# Editing a minibinder against a Fra a 1.06-like protein

The target is the major strawberry allergen Fra a 1.06-like protein from Tripterygium wilfordii.

Target sequence: MGVFTFESENCSTIPPAKLFKAYVLEGYKLFPKVVPHAIKNVEILEGDGGAGSILKLHFGEASPEFRYATHKIELVDKANLLFNYSVIEGDILRDVVEKISFETKVVPTGDGGSIWKSKGTYYTKGDFVLEEDKVKAADDKAKELFKAVQEYVLAHLDEF

Starting minibinder: MSEEIRKALKEKDYDKLRENMYKSLKEEYDEIKEIYGYEIPEETIKAHQKFIDSIVEEAKNGGDLRALALYIFYLSFIIFLILLKLAISR

Computed backbone of the complex, before any changes:
Amino acid sequence: MGVFTFESENCSTIPPAKLFKAYVLEGYKLFPKVVPHAIKNVEILEGDGGAGSILKLHFGEASPEFRYATHKIELVDKANLLFNYSVIEGDILRDVVEKISFETKVVPTGDGGSIWKSKGTYYTKGDFVLEEDKVKAADDKAKELFKAVQEYVLAHLDEF
Amino acid sequence: MSEEIRKALKEKDYDKLRENMYKSLKEEYDEIKEIYGYEIPEETIKAHQKFIDSIVEEAKNGGDLRALALYIFYLSFIIFLILLKLAISR
């Protein structure tokens, strides 16, 4: 079993507490509301959505090969804006990754905005090795997803 | 690409909206083929087009798909899943 880590940052004009509330505390309700054709719904299998919870994300029609992902919530620290979770099941793991763990932190910028910092740890099976360039390409596209959701949320702030 | 989609939304030209979204995906498929040597399977392309058709139909029927950001999201999401698949594959 191998271990691969990848770090990423996303800048946001949303203030830190509001970003954390919208994306973490209410995130499993936010995304099906904003992008239902990508995330159809989120089913709580265990817990109340906080640390220790197990959630099943059902993907929409945009992803015929990716039907669901199961998340385990490892840490929700509202005071320090820390959010850790793991993908423990799902089509994204395929037959080469055991799980993916994410450690995230929201930090303030000096101008009222935020930086969303993320560290992903991939636990690989056998001798499979992730290539950093391919992970970076996927992450670059993920940054576009972040910006698109942020743009929509900012335009509809009174709904959040 | 995003300007063409924005114009189609403003004009409520849903045939052009669908056409420009298909074009955007084809450009991304071509880039993936050039960079990775991976050709998107025909059945996958058809599934993406069917998805695009459903998004456009919802917009025609007065759904909540009027913001450009949502169309950018859905196009980017499709490509993200392809790139993620390529990153996590033997």

Every structure and every effect on binding described here is predicted by computation rather than measured.

## The aromatic face of the binder's fourth helix

Step 1 puts isoleucine in place of the binder's Tyr74, aspartate in place of Phe80 and asparagine in place of Leu83. Tyr74 lies against the target's Val35, His37 and Ala38, while the other two cover the target helix between Ala137 and Leu145. The variant ranks far worse than its parent sequence, the best design so far. No reliable complex emerges, plausibly because polar groups now face a largely nonpolar surface.

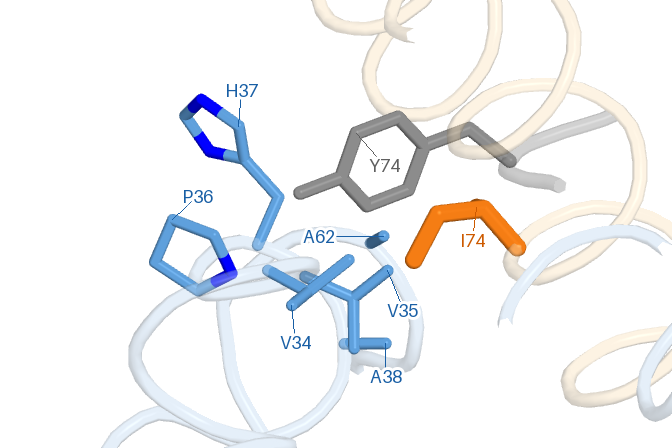
Isoleucine in place of Tyr74 near the target's Val35, His37 and Ala38, with the old side chain gray, the new one orange and target residues blue. Dashes in these pictures mark polar contacts in a single prediction; the description keeps to bonds found in a majority of the models.

Step 2 tries tryptophan in place of Phe51, threonine in place of Phe73, leucine in place of Phe77 and glutamate in place of Ala87. The rings touch the target around His37, Ala38 and Leu145, and Ala87 meets its Lys134 and Val135. The set is predicted to be strongly deleterious. Thr73 and Leu77 cover less surface, and Glu87 sits near the target's like-charged Glu131; either could be costly.

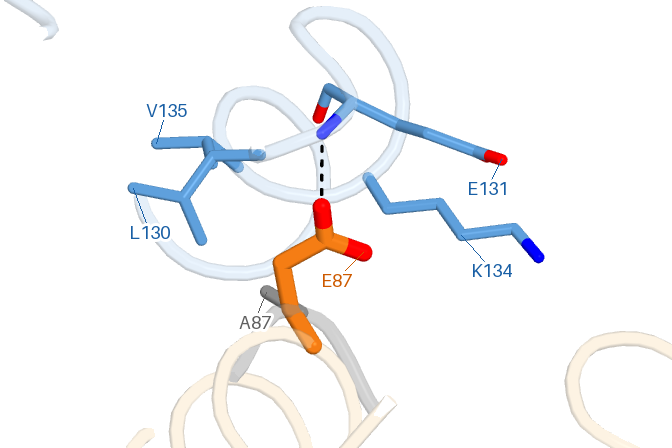
Glutamate in place of Ala87, with the target's Leu130, Glu131, Lys134 and Val135.

Step 3 brings histidine in place of Thr44, serine in place of Ala69 and tyrosine in place of Phe80. Thr44 grazes the target's Glu65, Ala69 touches its Ala148 and Glu151, and Phe80 rests between its Ala138 and Leu145. The prediction is neutral. Despite new hydrogen bonds from Ser69, nothing is gained, and Tyr80 keeps the old contacts, suggesting that either ring fits.

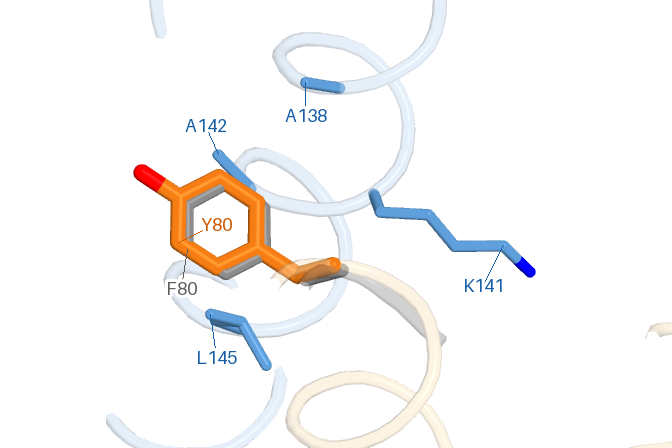
Tyrosine in place of Phe80, with the target's Ala138, Lys141, Ala142 and Leu145.

## Around the target's Phe66 and Arg94

Step 4 has leucine in place of Ser54, glutamate in place of Arg66 and serine in place of Lys85. Only Lys85 has steady contacts, pairing with the target's Glu65 but lying close to its positive Arg94. This design ranks better and becomes the parent sequence, with all three edits. Ser85 hydrogen-bonds to the target's Arg94 and touches its Phe66, while Leu54 reaches its His37 and Glu61. Less repulsion and added packing may both contribute.

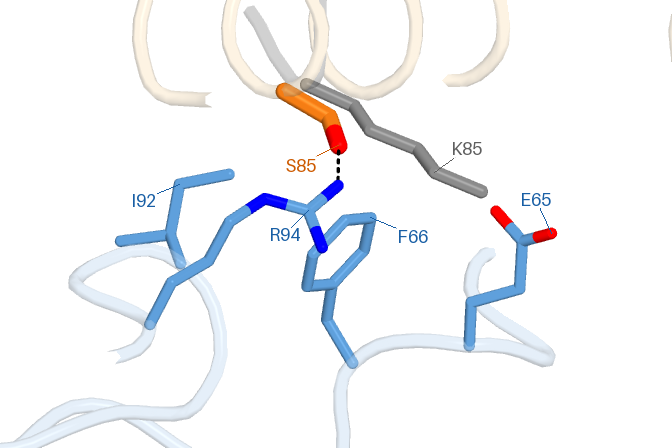
Serine in place of Lys85, with the target's Glu65, Phe66, Ile92 and Arg94.

Step 5 combines aspartate in place of Glu28, isoleucine in place of Phe77 and leucine in place of Ile88. Glu28 pairs with the target's Lys141, Phe77 touches its Ala38, Ala62 and Leu145, and Ile88 nestles by its Val97 and Tyr122. The result ranks far worse. The salt bridge survives and Leu88 stays in the same patch, so suspicion falls on the lost ring at 77.

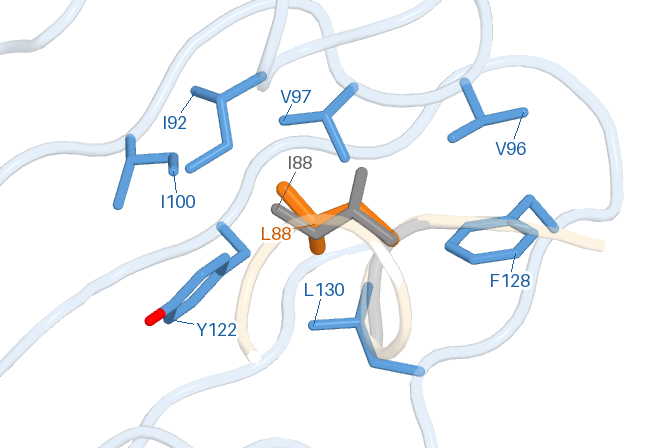
Leucine in place of Ile88, among the target's Val97, Tyr122 and Leu130.

In step 6 the binder takes leucine in place of Ala69, valine in place of Ile78 and methionine in place of Leu83. The old residues touch, respectively, the target's Ala148 and Glu151, its Ala62, and its Ala137 and Ala138. These edits are predicted to be harmless, with no gain. The binder shifts and Met83 reaches the target's Lys141, but third-helix contacts are lost, perhaps offsetting that.

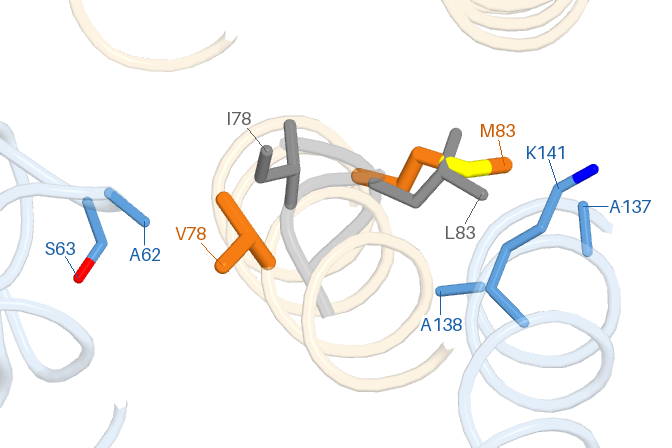
Methionine in place of Leu83 and valine in place of Ile78, with the target's Ala62, Ser63, Ala137, Ala138 and Lys141.

Step 7 introduces phenylalanine in place of Leu70, asparagine in place of Phe80, lysine in place of Leu81 and lysine in place of Arg90. Leu70 brushes the target's Val34 and Val35, Phe80 covers its Ala142 and Leu145, Leu81 meets its Ser63 and Phe66, and Arg90 pairs with its Asp127. The combination is predicted to be very harmful. The binder moves, and although Phe70 gains contacts, Asn80 loses the target's Ala142 and Leu145. Polar groups at 80 and 81 probably suit this greasy surface poorly.

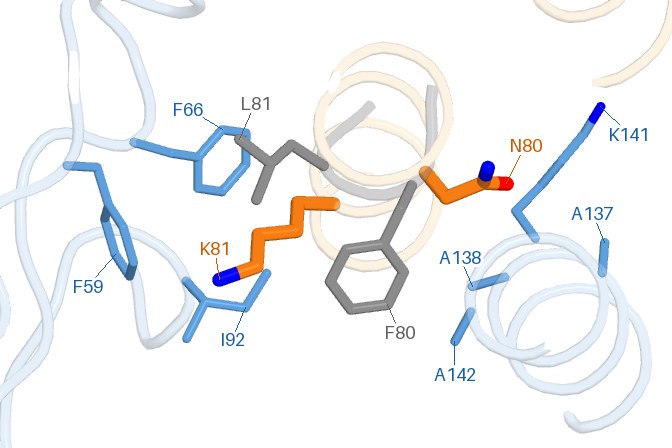
Asparagine in place of Phe80 and lysine in place of Leu81, with the target's Phe59, Phe66, Ala138 and Lys141.

Step 8 sets aspartate in place of Tyr36, which leans on the target's Lys134, and repeats leucine in place of Ile88 and lysine in place of Arg90. The ranking is about the same. Asp36 forms a salt bridge with that lysine, while the one to the target's Asp127 disappears. The repeated edits seem tolerable, which points to other causes in steps 5 and 7.

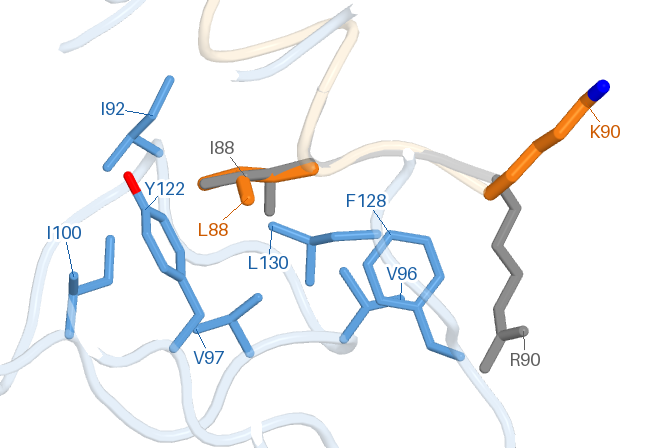
Leucine in place of Ile88 and lysine in place of Arg90, near the target's Val97, Tyr122 and Phe128.

## The nonpolar core and its charged rim

Step 9 uses lysine in place of Glu28, threonine in place of Glu58, lysine in place of Leu70 and phenylalanine in place of Leu84. The glutamates engage the target's Lys141 and His37, Leu70 skims its Val34 and Val35, and Leu84 touches its Ile92 and Ala138. The variant falls far below the parent sequence. Phe84 reaches more residues, but Thr58 loses the hydrogen bond and Lys28 faces the target's Lys141, likely turning attraction into repulsion.

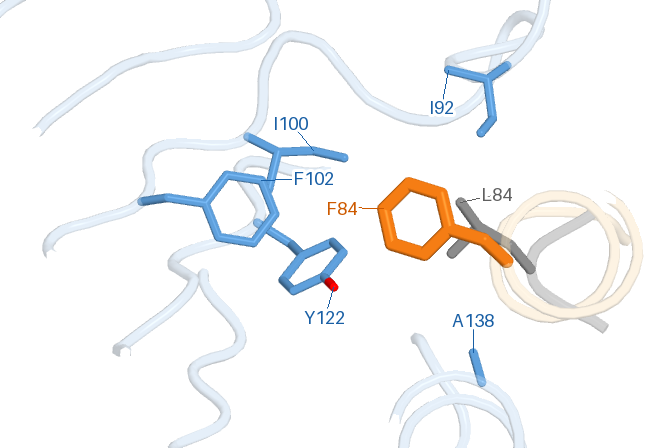
Phenylalanine in place of Leu84, with the target's Ile92, Ile100, Tyr122 and Ala138.

Step 10 tests leucine in place of Ala69, lysine in place of Leu81, phenylalanine in place of Leu86 and proline in place of Ala87. Ala69 borders the target's Glu151, Leu81 its Phe66, and the other two its Lys134, Leu86 only faintly. The predicted effect is strongly deleterious. The model finds no convincing placement; proline may disrupt the helix, and Lys81 may bury a charge.

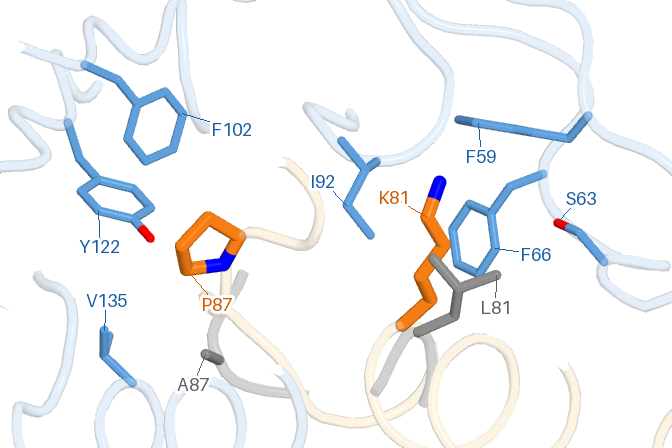
Proline in place of Ala87 and lysine in place of Leu81, laid onto the earlier design's pose near the target's Phe59, Phe66 and Val135.

Step 11 puts arginine in place of Thr44, glutamine in place of Ala69, glutamate in place of Leu83 and serine in place of Ile88. In order, the originals contact the target's Glu65, Ala148, Ala137 and Val97, among others. This also ranks far worse. Glu83 holds no stable contact and Ser88 touches only the target's Phe128, so lost nonpolar packing is a likely cause.

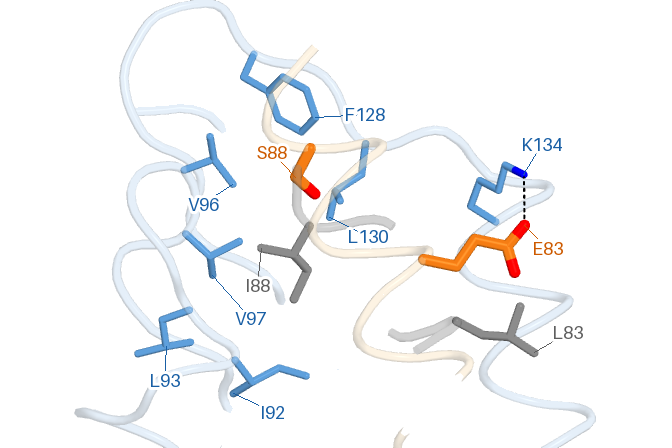
Serine in place of Ile88 and glutamate in place of Leu83, with the target's Leu93, Val97, Phe128 and Lys134.

Step 12 joins tyrosine in place of Glu28, lysine in place of Leu54, isoleucine in place of Ala69 and isoleucine in place of Phe77. The originals meet the target's Lys141, His37 and Glu61, Ala148 and Glu151, and the surface around Ala38 and Ala62, respectively. The edits are predicted to be very harmful. Lys54 gains a salt bridge to the target's Glu61 as Tyr28 gives one up. Ile77 again loses the target's Ala62, strengthening the case for a ring, though it is never tested alone.

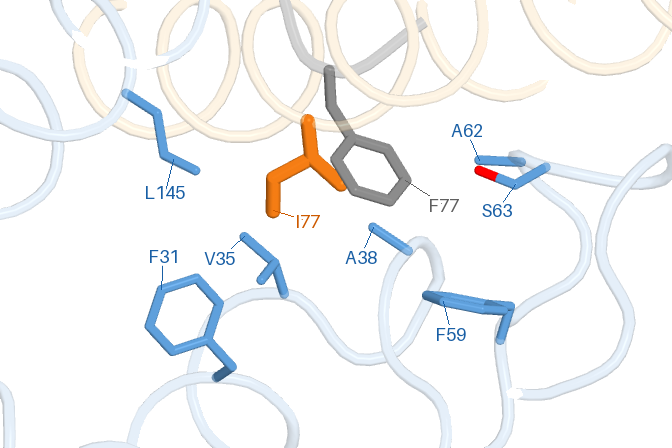
Isoleucine in place of Phe77, with the target's Phe31, Ala38, Ala62 and Leu145.

Step 13 has leucine in place of Phe51, aspartate in place of Ile79, and tryptophan in place of both Ala87 and Ile88. Phe51 adjoins the target's His37, Ile79 its Lys141, Ala87 its Val135 and Ile88 its Val97 and Tyr122. The design ranks far worse. Asp79 pairs with the target's Lys141, but both tryptophans leave their predecessors' contacts, suggesting too much bulk.

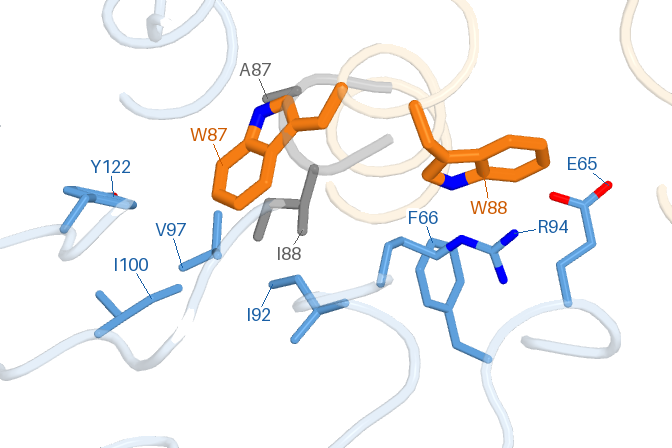
Tryptophan in place of Ile88 and Ala87 near the target's Arg94, Val97 and Tyr122, with the old binder laid onto the new pose.

## The target's long helix and the binder's tail

Step 14 brings asparagine in place of Gly37, leucine in place of Ala69, isoleucine in place of Leu70 and methionine in place of Leu83. Gly37 has no lasting contact, Leu70 grazes the target's Val34 and Val35, and Ala69 and Leu83 lie along its long helix, near Ala148 and Ala137. The set is predicted to be beneficial, and all four edits enter the parent sequence. Leu69 touches the target's Glu151 and Tyr152, Met83 extends to its Lys141, and the binder's Glu31 pairs with that lysine. Yet Leu69 and Met83 brought no gain alongside Val78 in step 6, so no single edit earns the credit.

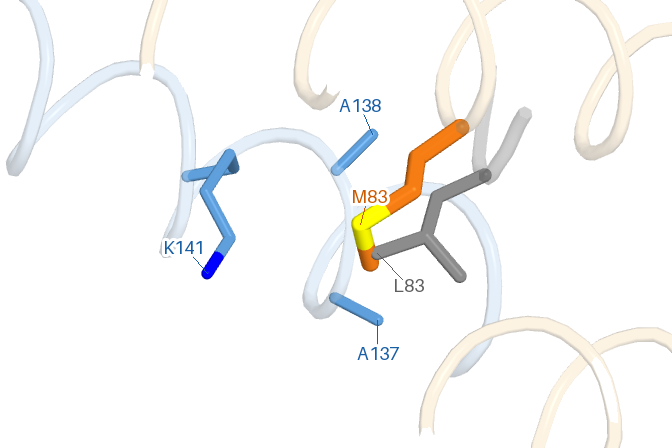
Methionine in place of Leu83, with the target's Ala137, Ala138 and Lys141.

Step 15 tries asparagine in place of Gly63, phenylalanine in place of Tyr74 and leucine in place of Ile88. Gly63 has no steady partner, Tyr74 hydrogen-bonds to the backbone of the target's Ala62, and Ile88 touches its Val97, Tyr122 and Leu130. The ranking hardly moves. Leu88 keeps those contacts and Phe74 still touches the target's Ala62, so the hydroxyl appears dispensable here.

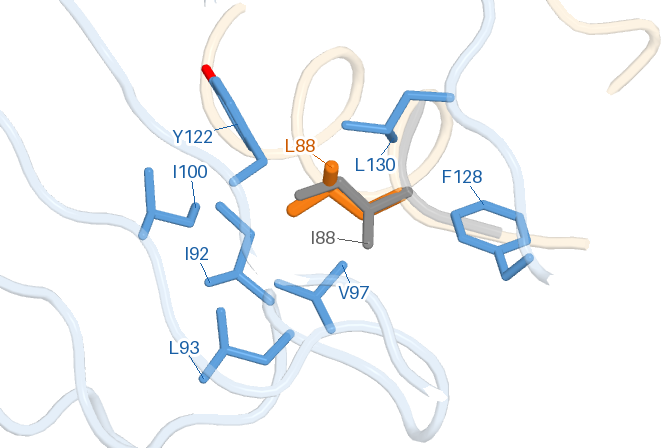
Leucine in place of Ile88, with the target's Val97, Tyr122 and Leu130.

Step 16 combines aspartate in place of Glu31, asparagine in place of Ser85, glutamate in place of Ile88 and histidine in place of Arg90. The originals engage the target's Lys141, Arg94, Val97 patch and Asp127, respectively. The variant ranks worse. The binder shifts, Asn85 bonds to the backbone of the target's Ile92, and the other three lose steady contact. Losing salt bridges and tail packing together probably explains the decline.

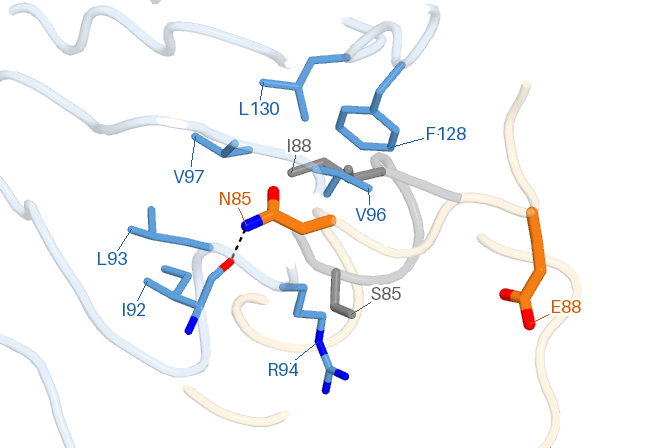
Asparagine in place of Ser85 and glutamate in place of Ile88 near the target's Ile92, Arg94 and Val97, with the old binder laid onto the new pose.

## What this target wants

The best design carries the edits of steps 4 and 14. It ranks far better than the start, with a confidently predicted interface.

Best design: MSEEIRKALKEKDYDKLRENMYKSLKEEYDEIKEIYNYEIPEETIKAHQKFIDLIVEEAKNGGDLEALLIYIFYLSFIIFLIMLSLAISR

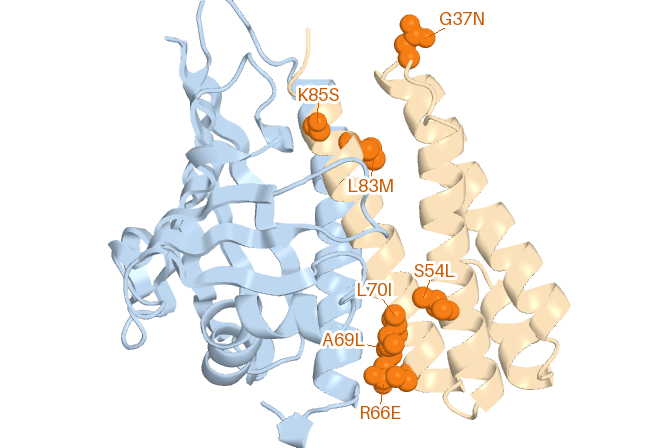
The whole final complex, with the target pale blue, the binder pale orange and side chains that differ from the start as orange spheres.

The predictions favor a nonpolar fourth helix on the binder. Phe73 and Phe77 fill the space around the target's Phe31 and Leu145, and an aromatic ring at 80 covers its Ala138 and Ala142; a ring at 74 lies beside its Ala62. Leu81 meets the target's Phe59 and Phe66, leucine or methionine at 83 its Ala137, and isoleucine or leucine at 88 its Val97, Tyr122 and Leu130.

At the rim, they favor glutamates at binder positions 28 and 31 facing the target's Lys141, a small neutral serine at 85 beside its Arg94, leucines at 54 and 69, and alanine at 87.

They disfavor shrinking the rings at 73 and 77, polar side chains at 80, 81, 83 or 88, bulk or proline at 87, and positive charge facing the target's Lys141. Because the edits came in groups, each preference is an inference, but new salt bridges repeatedly fail to rescue variants that also alter the nonpolar core.